# Design review: a minibinder against UPF0102 protein COT89_01865

The starting design was a 93-residue minibinder directed at UPF0102 protein COT89_01865 from Candidatus Colwellbacteria.

Target sequence: MSKHIGLGRLGENIAVHYLEKEGHRIIERNYRKRYGELDVVALAPDKTLVFVEVKTVSGPEPRIAGEDQMTTSKLKKLRRMAEIYANNEKDLSNRSWRIDLITITTEGKEARVRHYKNI

Starting binder: MRILNGTIRIKGDNVEVDIEDEDGEDVDKEIKKKISKLAKKVAKEELKEFEDDEDYEELLKEAFALIFLRGAIYLYGGKDDEIIARVKIIEEE

Structure prediction before any mutation:
């Protein structure tokens, strides 16, 4: 039984909805390989390939530090995954790419979405 | 930063939703309908398996805040880098 898996699904759906409202096109979700995972792969309006990490968090801490929710080790893995993905998808090769973070936070009776670009 | 305010009233299995934009004005009827339908679906189907859990009420309240956030994104998305939903949850007999 995993209560947080249910909230994580809602959070990821919110992140996808948010990206679409910004004009992104979702390429795929939950890309998983033995060497890592990518939460959301999208194309920005300017056609940049964007790898979006989604973090759903309860509690007071998230208001202060979105980027601090990513360790250096985690970000390094994401960059490696992004590079592999970009080089292996023939329709996407030669695109600029970046990594973004979307945080979905809840505290009390408040929920918040923030988008941190190019982390 | 944009803020959406809402109230969810729970009476037994019934969920009623009232939503105001950040100026206190009613939002579009179709948005309210979609949010209400989603709130009922989440409560009845997606979180139902946790109803005997000691944290169920808190889980439900967090899910409702997230559902309101989806509504806020529909209204304010593409314009701001930060969007907030505030929800009041009222449990009635």
């Amino acid at each position: 039984m995993s209560k947080h898996i249910g909230l994580g699904r809602l959070g990821e759906n919110i992140a996808v909805h948010y990206l679409e409202k910004e004009g992104h096109r979702i390429i795929e979700r939950n890309y998983r390989k033995r060497y890592g995972e990518l939460d959301v792969v999208a194309l920005a309006p300017d056609k940049t390939l964007v790898f979006v990490e989604v973090k759903t968090v309860s509690g007071p801490e998230p208001r202060i530090a979105g980027e601090d929710q990513m360790t250096t080790s985690k970000l390094k893995k994401l960059r490696r995954m992004a590079e592999i993905y970009a080089n292996n998808e023939k329709d996407l090769s030669n695109r600029s790419w970046r990594i973004d973070l979307i945080t979905i936070t809840t505290e009390g009776k408040e929920a918040r979405v923030r988008h941190y670009k190019n982390i | 930063m944009r803020i959406l305010n809402g109230t969810i009233r729970i009476k037994g299995d019934n969920v009623e939703v009232d939503i105001e934009d950040e100026d206190g004005e009613d939002v579009d009827k179709e948005i309210k309908k979609k949010i209400s339908k989603l709130a009922k679906k989440v409560a009845k189907e997606e979180l139902k398996e946790f109803e005997d859990d000691e944290d169920y009420e808190e889980l439900l309240k967090e899910a409702f805040a997230l559902i309101f956030l989806r509504g806020a994104i529909y209204l304010y998305g593409g314009k701001d880098d930060e969007i907030i939903a505030r929800v009041k949850i009222i449990e009635e007999e």

The binder's second helix laid Leu66, Leu69 and Ile73 against a surface that included target Leu10, Ile14, Tyr18 and Val113. Its third strand paired with the target backbone through binder Ile83, Ala85 and Val87, while binder Glu82 and Arg86 formed salt bridges alongside. All structures and binding effects described here came from computation, not measurement.

## The helix face and an outlying loop

In round 1, Leu69Phe lowered predicted affinity sharply. Binder Leu69 had nestled against target Ile14, Ala111, Arg112 and Val113, and the variant could not be placed reliably. A rigid aromatic ring may have fitted that space poorly.

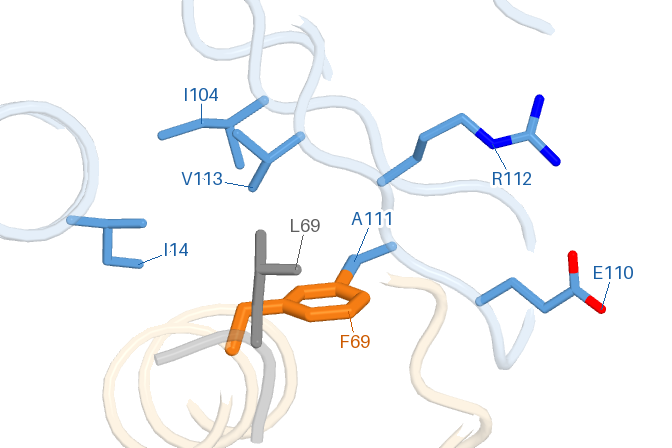
Leu69Phe near target Ile14, Ala111 and Val113, with the old side chain gray, the new one orange and target residues blue, as in all close-ups. In every panel, a dashed line is a polar contact in that particular model; the text goes by what most predictions agree on, which may be fewer bonds.

In round 2, Glu46Gly made the predicted interaction stronger than the starting design's, and the variant became the current lead. The loop glutamate had only grazed target Arg9, and glycine made no lasting contact. Some packing elsewhere also disappeared, so the contacts did not explain the gain.

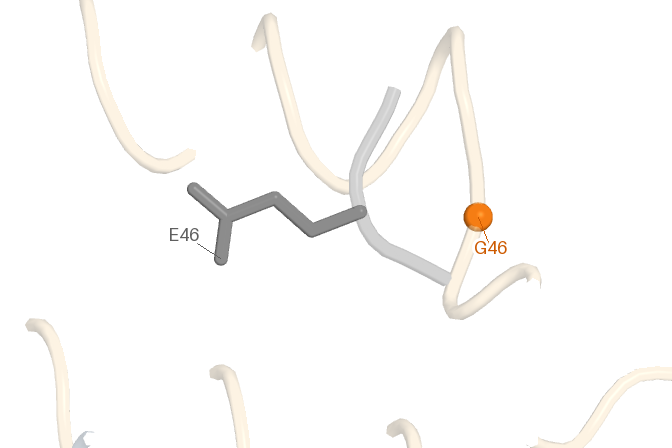
Glu46Gly, with the old binder laid onto the new pose and no target residue close enough to draw.

In round 3, Leu69Glu likely made the binder far looser than the current lead. No dependable pose emerged, plausibly because a carboxylate would be costly to bury between target Ile14 and Val113.

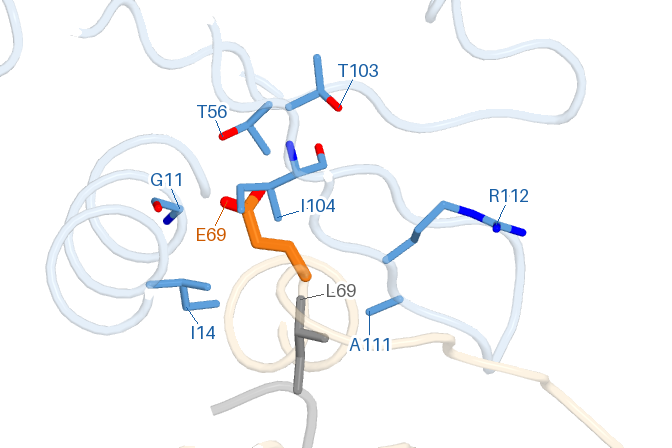
Leu69Glu, laid onto the earlier pose, near target Ile14, Ile104 and Ala111.

## Where helix and strand meet the target

In round 4, the binder bearing Leu59Val and Ala85Asn was predicted to hold the target far less well than the current lead. Binder Leu59 had rested on target Leu7, and binder Ala85 had hydrogen-bonded backbone to backbone with target Ala111. The variant's position was uncertain, and either substitution could have been responsible.

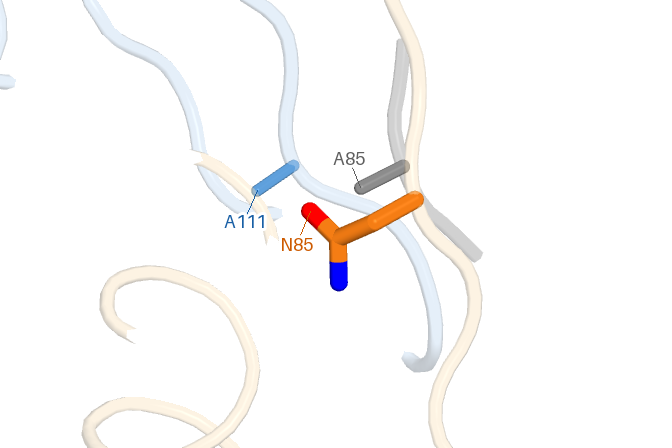
Ala85Asn beside target Ala111.

In round 5, Ala65Val with Ala85Phe was predicted to leave a far poorer binder than the current lead. Binder Ala65 had touched target Glu110 and Ala111, so both substitutions added bulk near the strand pairing. Crowding was possible, but no trustworthy pose was available to show it.

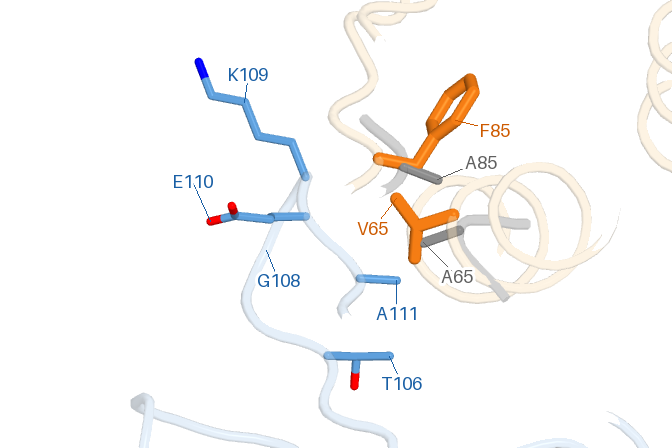
Ala65Val and Ala85Phe near target Thr106, Glu110 and Ala111.

## The rim of the interface

In round 6, once Leu59Tyr and Gly78Tyr were in the sequence, predicted affinity fell steeply. Binder Tyr59 still met target Leu7 and binder Tyr78 leaned on target Glu22, while binder Phe50 lost contact with target Gly6. Replacing a flexible glycine may have strained the loop, although the contacts left the size of the loss unexplained.

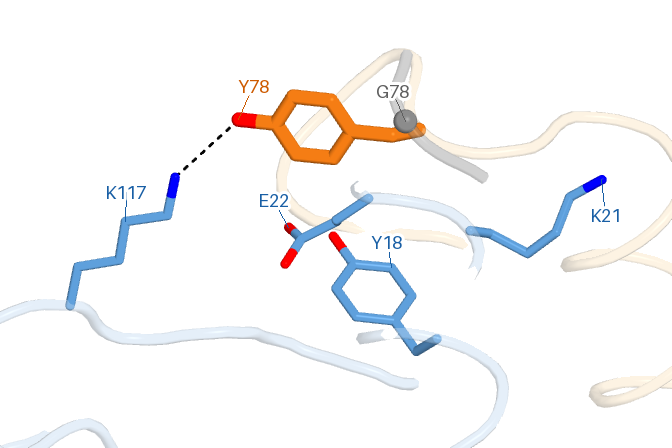
Gly78Tyr near target Tyr18, Lys21 and Glu22.

In round 7, Glu49Asp with Asp53Glu made the modelled interaction neither stronger nor weaker, and the current lead stayed. Both loop positions remained acidic, and the only contact lost was a faint one between binder Glu49 and target Gly6.

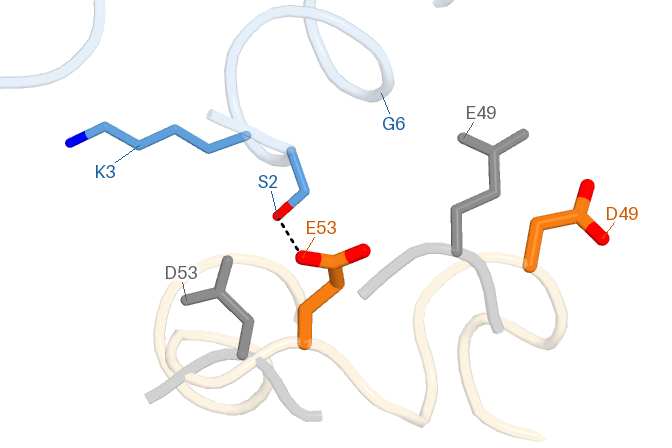
Glu49Asp and Asp53Glu near target Ser2, Lys3 and Gly6.

## The central helix and the paired strand

In round 8, Ala65Ser with Glu82Gln likely made the binder looser than the current lead. Serine merely brushed the patch that alanine had packed against, and glutamine reduced a salt bridge with target Arg112 to a hydrogen bond. Either the added polarity or the lost charge could have mattered.

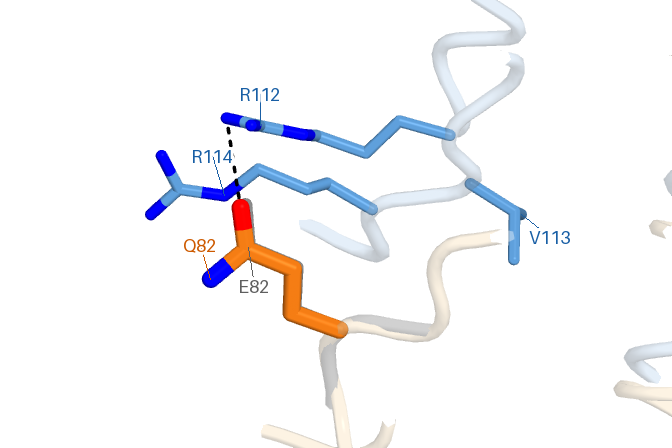
Glu82Gln beside target Arg112, Val113 and Arg114.

In round 9, the binder bearing Leu69Met and Ala85Trp was expected to bind far worse than the current lead. No reliable pose remained to preserve the leucine's packing or the backbone bond to target Ala111. Tryptophan may have been too large for the strand junction, but its effect was not separated from methionine's.

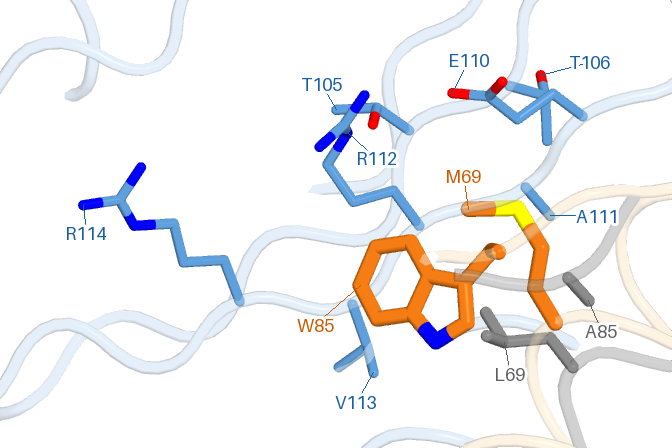
Leu69Met and Ala85Trp, laid onto the earlier pose, near target Thr106, Ala111 and Val113.

In round 10, Ala65Leu with Arg70Trp was predicted to give a better binder, and both passed into the current lead. Binder Leu65 reached target Thr106 and Lys109 and kept Glu110, though not Ala111. Binder Trp70 packed against target His17 while retaining the backbone hydrogen bond to it. The added nonpolar surface perhaps outweighed the loss of bonds from binder Asp80 and Asp81 to target Tyr18 and His115.

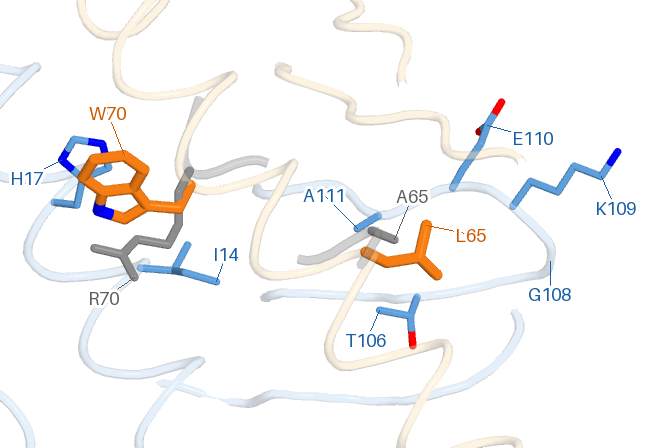
Ala65Leu and Arg70Trp near target Ile14, His17, Thr106 and Lys109.

In round 11, with Glu62Gln and Leu69Phe in place, predicted affinity was lower than the current lead's. Glutamine lay against target Leu7 but gave up hydrogen bonds to target Ser58 and Thr106. The phenylalanine settled into the leucine's site this time and also reached target Ile104. However, binder Ile73 lost target Val113 and binder Ile83 lost target Tyr18, suggesting that the ring may have disturbed neighbouring packing.

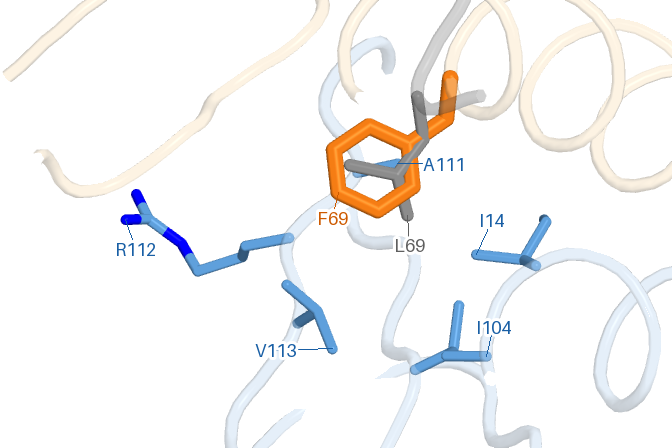
Leu69Phe among target Ile14, Ile104, Ala111 and Val113.

In round 12, Glu62Lys with Tyr74Asp made the predicted interaction stronger, and both were carried forward in the current lead. Binder Lys62 kept the hydrogen bond to target Ser58 but let go of Thr106. Binder Asp74 hydrogen-bonded to target His17, giving up the tyrosine's packing there and its backbone bond to target Lys21. Binder Trp70 spread onto target Asn13 and Ile14, and binder Asp80 regained its bond to target Tyr18. The smaller aspartate may have let the tryptophan settle, though neither substitution was tested alone.

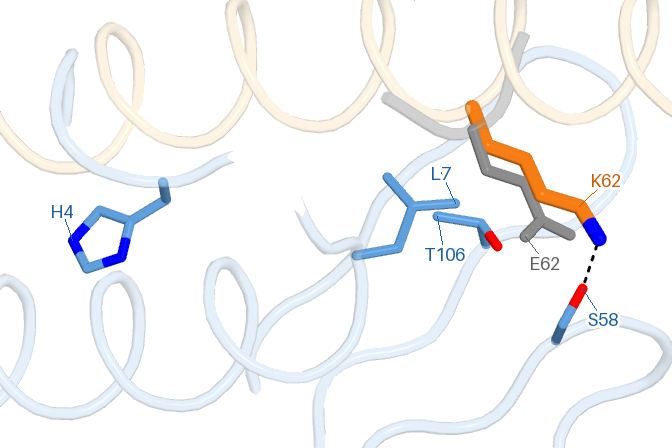
Glu62Lys near target Leu7, Ser58 and Thr106.

In round 13, Ala63Gln with Leu69Met likely loosened binding relative to the current lead. Glutamine skimmed target Leu7 and Leu10, and methionine kept the leucine's partners. Despite some new packing along the helix, binder Trp70 lost target Asn13 and binder Asp80 lost target Tyr18. Leucine's branched shape may have seated the helix better.

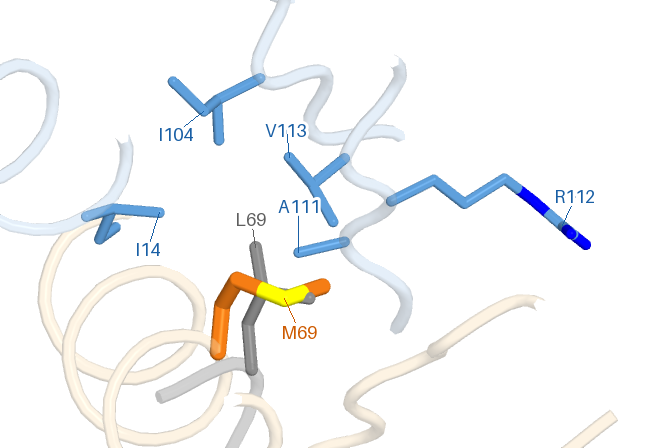
Leu69Met among target Ile14, Ala111, Arg112 and Val113.

## The helix end, adjoining loop and strand edge

In round 14, the binder bearing Ile73Phe and Ala85Ser was predicted to grip the target far less well than the current lead. Phenylalanine exchanged contact with target Lys21 for Ile14, while serine preserved the backbone bond to target Ala111. The binder's loop lost its bonds to target Tyr18 and His115, perhaps displaced by the ring, though the serine could also have contributed.

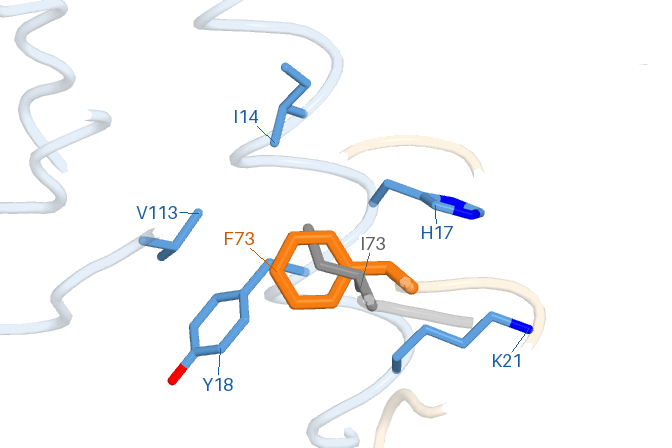
Ile73Phe among target Ile14, His17, Tyr18, Lys21 and Val113.

In round 15, Gly77Leu with Asp81Met was predicted to leave a far poorer binder than the current lead. Leucine gained packing on target Lys21. Methionine removed a like-charge approach to target Glu22, but the backbone bond to target His115 went too. Binder Trp70 also slipped off target Asn13 and Ile14, and binder Asp74 lost its hydrogen bond to target His17, suggesting that an altered loop had shifted the helix.

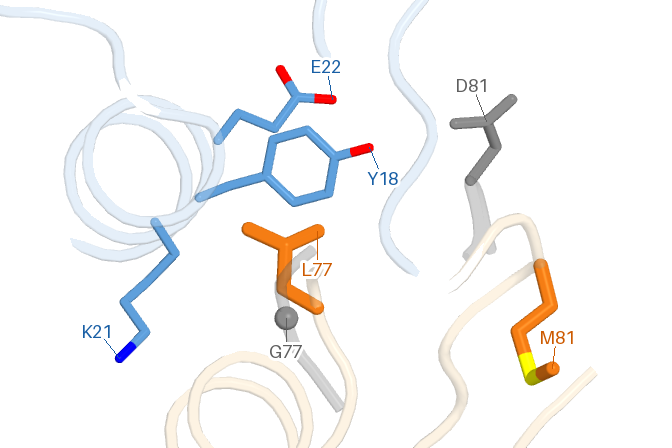
Gly77Leu and Asp81Met near target Tyr18, Lys21 and Glu22, with the old binder laid onto the new pose.

In round 16, once Arg86Gln was introduced, predicted affinity was about unchanged, and the current lead was kept. A salt bridge with target Glu110 gave way to glancing contacts with target Lys109 and Glu110, so that charge pair appeared to contribute little.

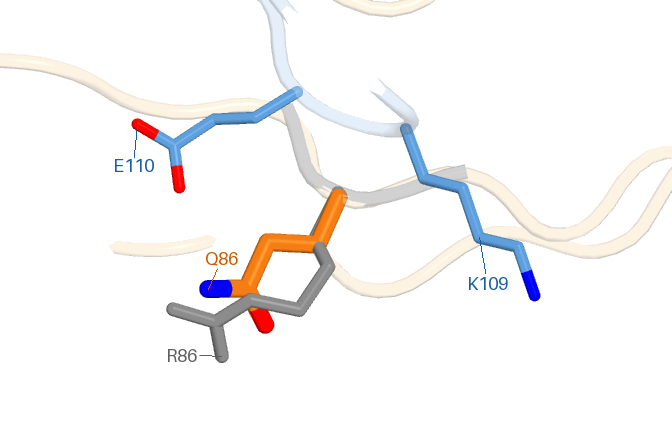
Arg86Gln beside target Lys109 and Glu110.

## What this target wants from a binder

The best design came from round 12 and carried Glu46Gly, Glu62Lys, Ala65Leu, Arg70Trp and Tyr74Asp. It was predicted to bind far better than the starting design, with a confidently modelled interface.

Final binder: MRILNGTIRIKGDNVEVDIEDEDGEDVDKEIKKKISKLAKKVAKEGLKEFEDDEDYEELLKKAFLLIFLWGAIDLYGGKDDEIIARVKIIEEE

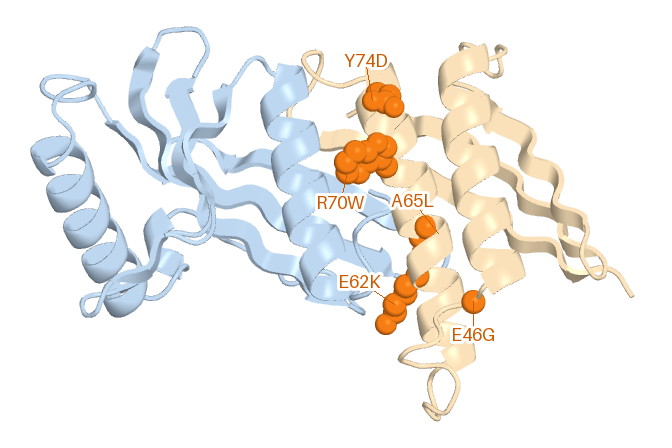
The final complex, with the target pale blue, the binder pale orange and the side chains that differ from the start as orange spheres.

The predictions favored an aliphatic helix face, with binder Leu66, Leu69 and Ile73 covering target Leu10, Ile14, Tyr18 and Val113. Around it, they favored leucine at binder position 65 against target Lys109 and Glu110, tryptophan at 70 over target Asn13, Ile14 and His17, and hydrogen-bonding side chains at 62 and 74 for target Ser58 and His17. These flanking gains came in pairs, so individual credit remained uncertain. Glycine was preferred at binder position 46, for no evident reason.

The favored strand kept its backbone pairing through binder positions 83, 85 and 87, with alanine at 85 and glutamate at 82 facing target Arg112. The charge at binder position 86 seemed dispensable.

The predictions argued most directly against glutamate or phenylalanine at binder position 69. Methionine there, any tested replacement of Ala85, phenylalanine at 73 and bulky residues in place of Gly77, Gly78 or Asp81 also appeared only in designs predicted to bind worse, although always alongside a second substitution.